# Side-chain swaps in a nanobody designed against a Pelagibacterium NUDIX hydrolase

The target was a NUDIX hydrolase from Pelagibacterium. Its site comprised one face of a helix and the neighbouring loops, where hydrophobic side chains lay among charged ones.

Target sequence: MKPDACSIALFHNLSVFIIQRRYEPFRGLWTLPGGRIEAGESPSECVTRELFEETGFLIEMPRHVLTETIGKGDKRFKLAVFAAIHPFRAPLPSDEIMAWDWTEPDHFAGLETTPNLGKIVRACAAHLEMYDGDL

Starting nanobody (VHH) sequence: QVQLQESGGGLVQAGGSLRLSCAASGYTVSTRASGWYRQAPGKEREFVAAILVSGMTIYADSVKGRFTISRDNAKNTVYLQMNSLKPEDTAVYYCAAYDVENNDPDYWGQGTQVTVSS

Predicted complex (target, then binder):
Amino acid sequence: MKPDACSIALFHNLSVFIIQRRYEPFRGLWTLPGGRIEAGESPSECVTRELFEETGFLIEMPRHVLTETIGKGDKRFKLAVFAAIHPFRAPLPSDEIMAWDWTEPDHFAGLETTPNLGKIVRACAAHLEMYDGDL
Amino acid sequence: QVQLQESGGGLVQAGGSLRLSCAASGYTVSTRASGWYRQAPGKEREFVAAILVSGMTIYADSVKGRFTISRDNAKNTVYLQMNSLKPEDTAVYYCAAYDVENNDPDYWGQGTQVTVSS
């Protein structure tokens, strides 16, 4: 089945890049950058485009890690999650984000996050270590 | 050593078309992402379009369906075809090349003025 949206975990050492959403869904919550897949767009193309539009960060070949189903029953929402290593730097943030940070997952407890953010980020980190060996 | 030179700007009526060129030297255009940005008076420079090493293209929402970025490796040149131009497309247009290490748009041309009259 095709995913509805995409997101990406960018790592620099132990830190992951997170944003605080300005608009619905999840207005005001911290999460990974991402957005809805457009017609005719692959999940990889979606995540590359969304990341660039939201942050100015450019990546060429994000690695797909998992597709997570959010919600239950007829309101299920499929999210394709990608990961990559990226230099530590400040974004050029779009109007769609209220705030951003490079932070370690242990600090998520002090933030209001989207559901499963910690679980997803840990899966992404484990995936990169297994296949790339460097994080 | 990396140098970018834009050309093809000018005055055009709304609804018209214009093609910008960005001649590159000091590197091969297929080895880096390239982009077009624009800056209107009193506004910050904004993203217009990019073409990645893979050939994937990215467009700002305001230009999707009207503008097309492309490159010609034989001529070492990046293009921006601008169709259905609107007065709000009036700006100085800049070509950029992304740094291969940090993926920032670190190299810029001098800019070319595009003016769209109503």

Residues are numbered sequentially along each chain, not by an antibody scheme. All structures were computed, so every effect on binding is a prediction rather than a measurement.

In the starting model, the binder's CDR2 lay against target Glu45, Thr48, Arg49 and Phe52 on the helix, and Leu58 and Glu60 in the following loop. CDR3 reached target Phe52, Leu58 and Arg89, while the binder's framework residue Phe47 also rested on Phe52.

## Design 1: A33L+M56Y+I58H

As far as binding the target went, A33L+M56Y+I58H was predicted to be detrimental relative to the start. Binder Met56 and Ile58 had covered the target helix, while Ala33 in CDR1 only grazed target Leu58 and Glu60. The variant could not be placed reliably. Added bulk may have crowded the interface, but no single swap could be blamed, and the starting design was kept.

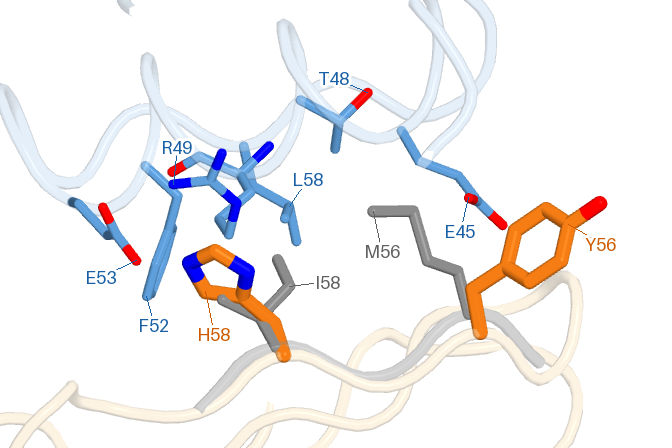
I58H and M56Y, overlaid on the earlier pose near target Glu45, Thr48, Arg49 and Phe52, with old side chains gray, new ones orange and target residues blue. Dashes in these pictures mark polar contacts in a single prediction; a bond that most other predictions lack is treated as absent in the text.

## Design 2: D104W

The predicted binding outcome for D104W, compared with the start, was a large gain. Binder Asp104 in CDR3 had formed a salt bridge with target Arg89. Tryptophan gave this up but still lay against Arg89, and also reached target Gly56, Phe57, Pro91 and Leu92. Elsewhere, hydrogen bonds appeared from the backbone of binder Ser54 to target Glu60, from binder Tyr98 to the target Gly56 backbone, and from binder Asn103 to target His86. Covering this largely nonpolar patch with an indole was probably worth more than the charge pair. The swap was carried forward.

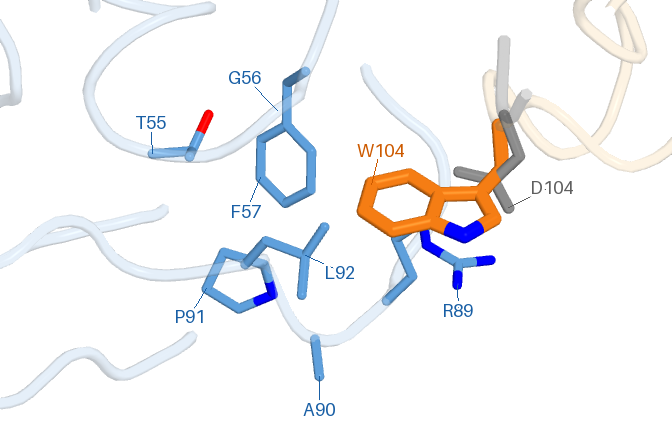
D104W beside target Gly56, Phe57, Arg89, Pro91 and Leu92.

## Design 3: L52Y+V53A+W104F

Introducing L52Y+V53A+W104F into the binder sharply lowered its predicted affinity. Binder Leu52 had rested on target Leu58 and Glu60, binder Val53 on Glu60, and binder Trp104 on the patch around target Phe57. No dependable binding arrangement emerged. Because both CDR2 and CDR3 were altered, the cause remained unresolved, and the swaps were dropped.

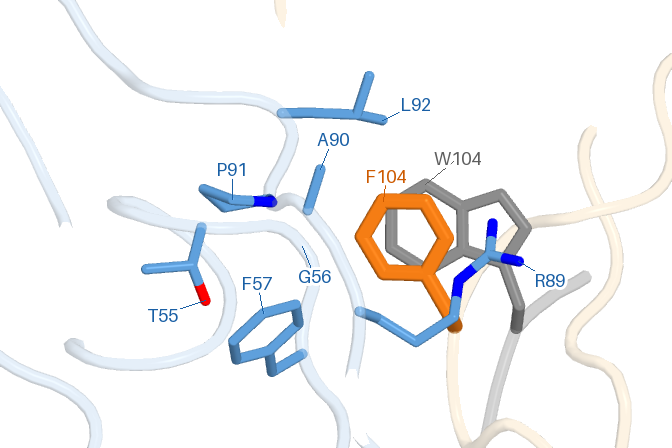
W104F beside target Phe57, Arg89, Pro91 and Leu92.

## Design 4: W104Y

Versus the best design so far, the W104Y variant was predicted to be a much weaker binder. Tyrosine retained target Phe57 and Arg89 and hydrogen-bonded to the Ala90 backbone, but no longer reached Gly56, Pro91 or Leu92. The backbones of binder Val53 and Ser54 also lost their hydrogen bonds to target Glu60. Despite new packing elsewhere, the smaller ring apparently could not seat the binder as the indole had. Trp104 stayed.

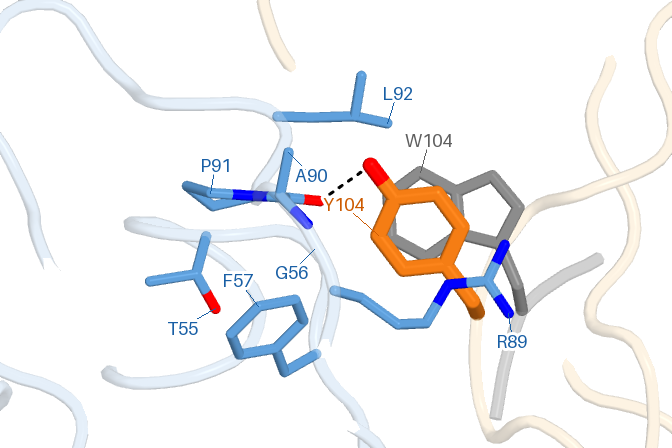
W104Y beside target Phe57, Arg89, Ala90 and Leu92.

## Design 5: M56Y

For binding the target, M56Y alone was modelled as detrimental. Either side chain at this CDR2 position lay against target Glu45 and Thr48, so the ring gained no new partners, while binder Tyr98 lost its hydrogen bond to the target Gly56 backbone. Flexible methionine may have followed the helix surface better than a rigid ring, and it was retained.

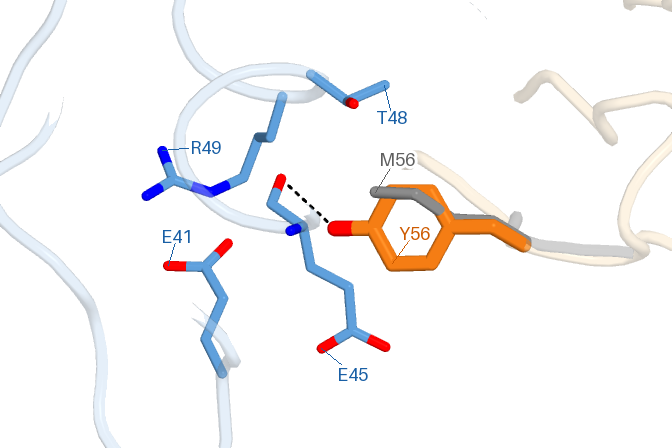
M56Y beside target Glu41, Glu45, Thr48 and Arg49.

## Design 6: E101D

The computed outcome for E101D, with the best design so far as the point of comparison, was a gain. This CDR3 residue only brushed target Pro87 before and after, and the hydrogen bond from binder Tyr98 to target Gly56 disappeared. The contacts did not explain the improvement, although the shorter acid may have suited the loop's own conformation. Asp101 was carried forward.

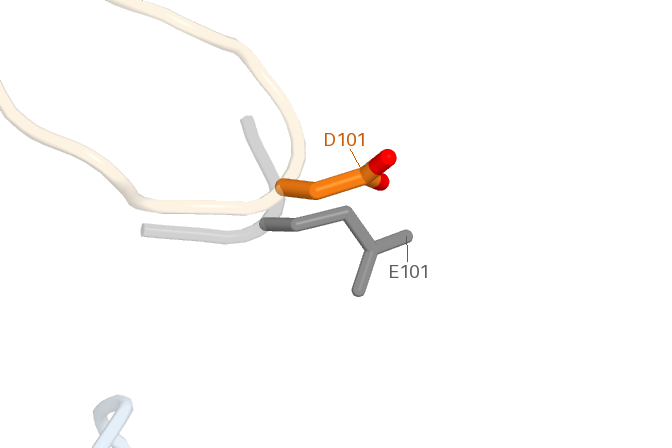
E101D, with no target residue close enough to be drawn.

## Design 7: S54R

Introducing S54R left the binder's predicted affinity about the same. Position 54 kept its backbone hydrogen bond to target Glu60, an interaction that needs no particular side chain, and arginine added contact with target Met61. Binder Tyr98 and Trp104 regained target Gly56 and Pro91, respectively, while binder Val53 lost its packing against Glu60. These changes brought no clear net benefit, and serine stayed.

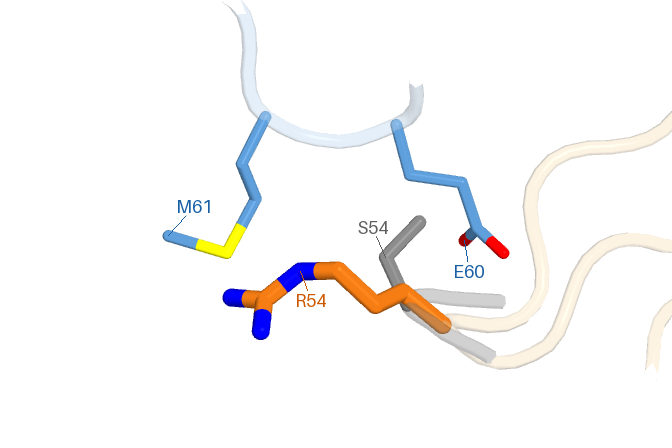
S54R beside target Glu60 and Met61.

## Design 8: I58T

Against the best design so far, the I58T variant was expected to bind far more weakly. Binder Ile58 had rested on target Phe52, and with threonine the model found no convincing placement. A smaller, polar side chain probably covered the aromatic ring poorly. The swap was discarded.

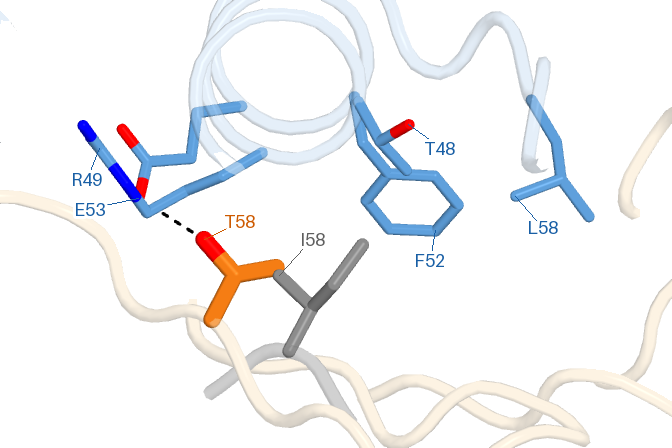
I58T in the binder beside target Thr48, Arg49, Phe52 and Leu58.

## Design 9: V53I+Y98I+W104E

In terms of predicted binding, V53I+Y98I+W104E was strongly detrimental. Binder Ile53 preserved the contacts with target Glu60, and binder Ile98 still met target Leu58. Glu104, however, found no lasting partner in place of the tryptophan's patch, although binder Asn102 and Asn103 picked up target Arg89. Losing the indole was a plausible cause, but this design did not isolate it. None of the swaps was kept.

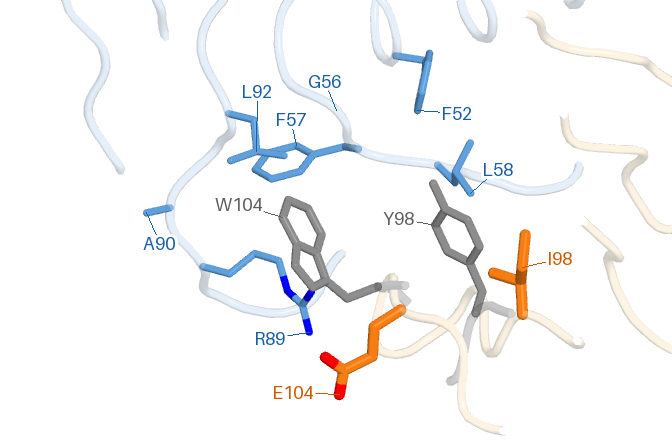
W104E and Y98I beside target Phe52, Phe57, Leu58, Arg89 and Leu92.

## Design 10: D101N

The modelled binding outcome for D101N, relative to the best design so far, was a loss. Both residues made only glancing contact with target Pro87, so the interface offered no explanation. Asparagine is similar in size to aspartate but uncharged; together with the glutamate result, this suggested that both charge and length mattered. Asp101 stayed.

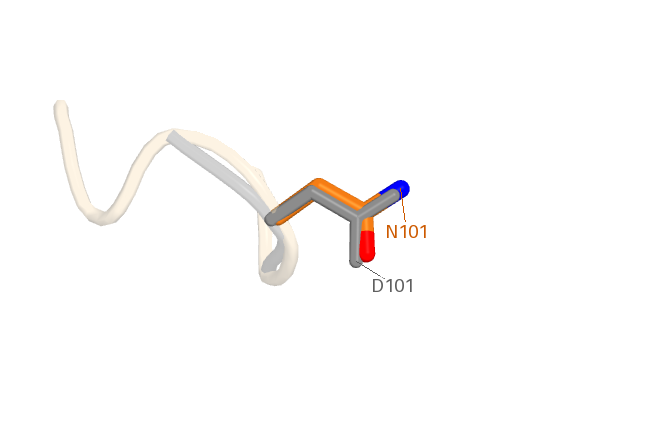
D101N, with no target residue near enough to appear.

## Design 11: S54R+I58L+N103Q

Introducing S54R+I58L+N103Q raised the binder's predicted affinity. Binder Arg54 kept serine's backbone hydrogen bond to target Glu60 and added bonds to target Ser44, Thr48 and the Glu60 backbone. Binder Leu58 covered target Arg49 as well as Phe52. Binder Gln103 preserved asparagine's hydrogen bond to the target Leu58 backbone and its contact with Pro87, while also reaching target His86.

S54R alone had been neutral and had not formed these bonds to the helix, so the swaps may have cooperated, though their shares could not be separated. All three were carried forward.

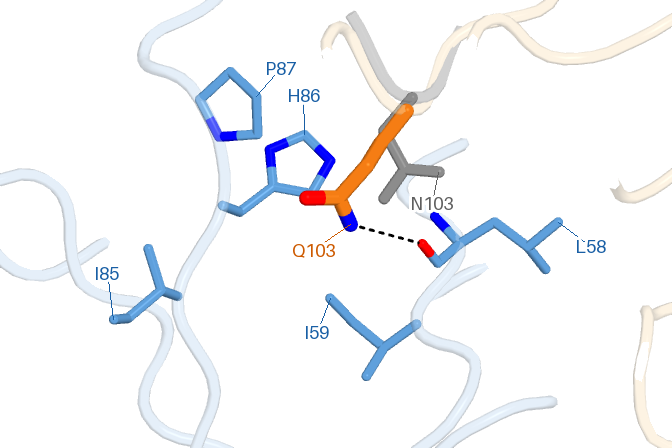
N103Q beside target Leu58, Ile59, His86 and Pro87.

## Design 12: Y98F

Versus the best design so far, the Y98F variant was predicted to bind about equally well. Phenylalanine kept the contact with target Leu58 and added target Phe52. The hydroxyl therefore seemed dispensable, but removing it brought no clear advantage, and binder Tyr98 remained.

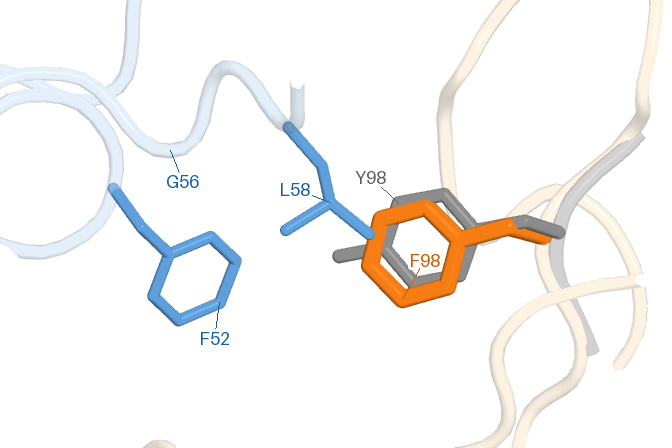
Y98F beside target Phe52, Gly56 and Leu58.

## Design 13: W104E

As far as modelled binding went, W104E alone was highly detrimental. Of the tryptophan's partners, target Gly56, Phe57, Arg89 and Leu92, glutamate retained only Leu92, and it formed no salt bridge with Arg89. Neighbouring binder Gln103 lost its hold on the target Leu58 backbone, His86 and Pro87, meeting Phe57 instead. The indole thus appeared both to cover the patch and to position CDR3, and it was kept.

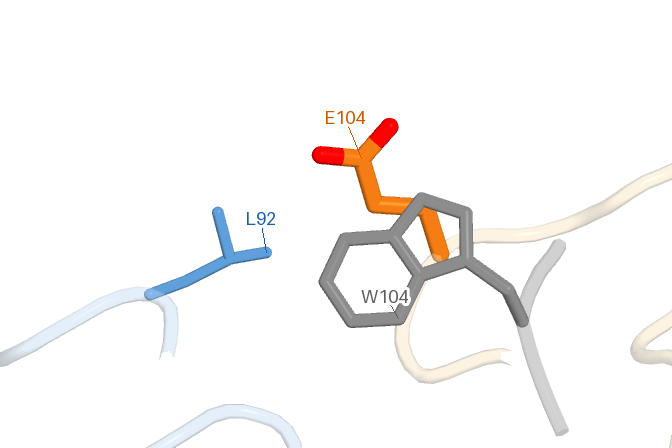
W104E beside target Leu92, with the old binder overlaid on the new pose.

## Design 14: V53R

The predicted outcome for V53R, set against the best design so far, was a loss. Arginine kept valine's contacts with target Glu60 and added a salt bridge to it. However, adjacent binder Arg54 lost its hydrogen bonds to target Ser44 and Thr48 and its backbone bond to Glu60, and lay against target Met61. The new charge pair may have displaced a more useful network. Val53 stayed.

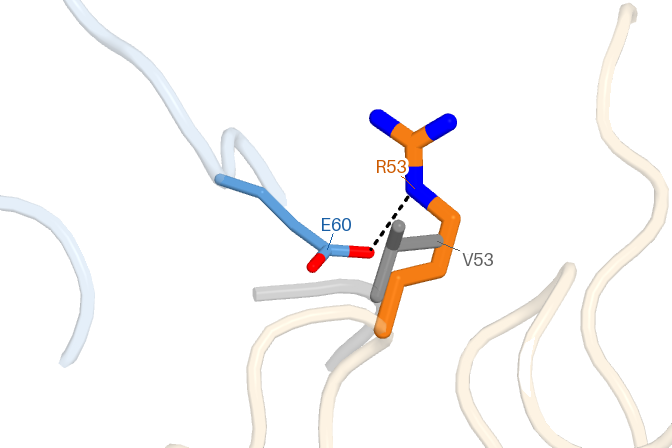
V53R beside target Glu60.

## Design 15: N102K

Introducing N102K greatly lowered the binder's computed affinity. Asparagine and lysine alike only skimmed target Pro87 and Arg89, so the contacts did not account for the drop. Repulsion from Arg89 or a change in CDR3 conformation was possible. Binder Asn102 was retained.

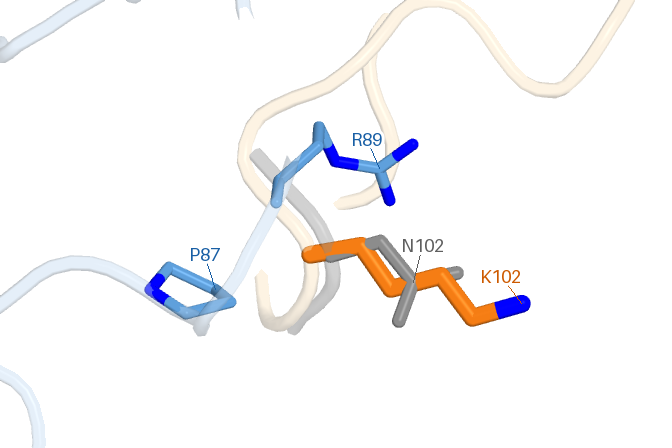
N102K beside target Pro87 and Arg89.

## Design 16: L52Y+V53I+R54M

Compared with the best design so far, the L52Y+V53I+R54M variant was predicted to be much the weaker binder. The replaced CDR2 residues had engaged target Ser44, Thr48, Leu58 and Glu60, and the variant had no trustworthy docked position. Methionine cannot reproduce arginine's side-chain hydrogen bonds, and tyrosine may have been too bulky at binder position 52, but neither swap was tested alone. The set was dropped.

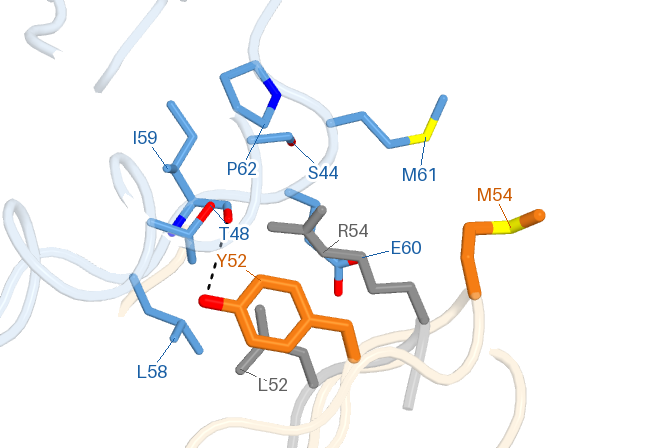
L52Y and R54M beside target Ser44, Thr48, Leu58 and Glu60.

## Design 17: R54M+L58F+Y98L

For binding the target, R54M+L58F+Y98L was predicted to be severely detrimental. Binder Met54 kept only its backbone hydrogen bond to target Glu60, and binder Leu98 scarcely reached target Leu58. Binder Phe58 spread beyond target Arg49 and Phe52 onto Thr48 and Leu58, but the nanobody shifted. Target Leu58 lost its packing with binder Leu52 and its backbone hydrogen bond with binder Gln103. Wider contact at one position apparently did not offset these losses, and the swaps were rejected.

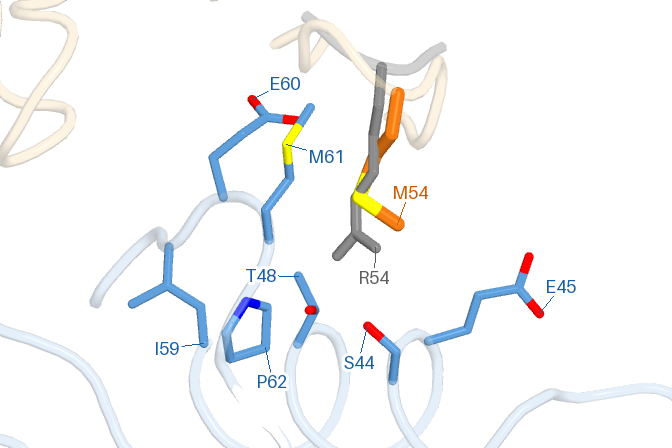
R54M beside target Ser44, Thr48, Glu60 and Met61.

## Final design: S54R+I58L+E101D+N103Q+D104W

Design 11 was the best overall, with a confidently modelled interface and far better predicted binding than the start.

Final sequence: QVQLQESGGGLVQAGGSLRLSCAASGYTVSTRASGWYRQAPGKEREFVAAILVRGMTLYADSVKGRFTISRDNAKNTVYLQMNSLKPEDTAVYYCAAYDVDNQWPDYWGQGTQVTVSS

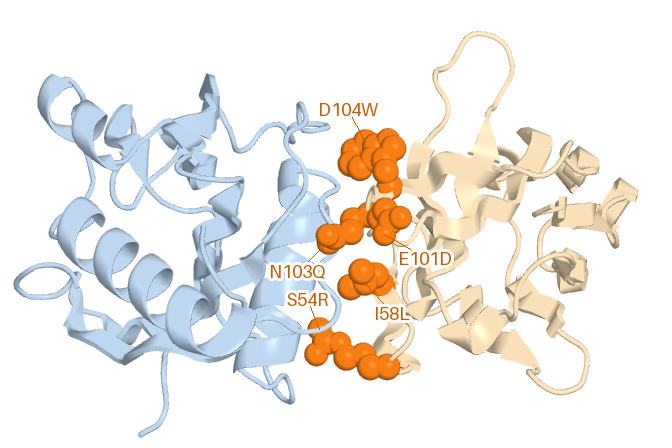
The final complex, with the target pale blue, the binder pale orange and the side chains that differ from the start as orange spheres.

## What the predictions favored at this site

The clearest preference was for tryptophan at binder position 104, spanning target Gly56, Phe57, Arg89 and Leu92. Around target Phe52 and Leu58, the favored interface was hydrophobic: binder Phe47 and Leu52, leucine or isoleucine at 58, and tyrosine or phenylalanine at 98. Binder Met56 supplied a flexible side chain against the helix.

Hydrogen bonds bordered this core. In the preferred combination, binder Arg54 linked target Ser44, Thr48 and Glu60 beside a compact Val53, and binder Gln103 held the target Leu58 backbone. Binder Asp101 and Asn102 were also favored, despite minimal target contact.

The predictions argued against acids or tyrosine at binder position 104, threonine at 58, tyrosine at 56, arginine at 53 and lysine at 102. Tyrosine at 52 and methionine at 54 fared poorly too, but were tried only in combinations. Salt bridges to target Arg89 or Glu60 were not favored when they came at the expense of nonpolar coverage or neighbouring hydrogen bonds.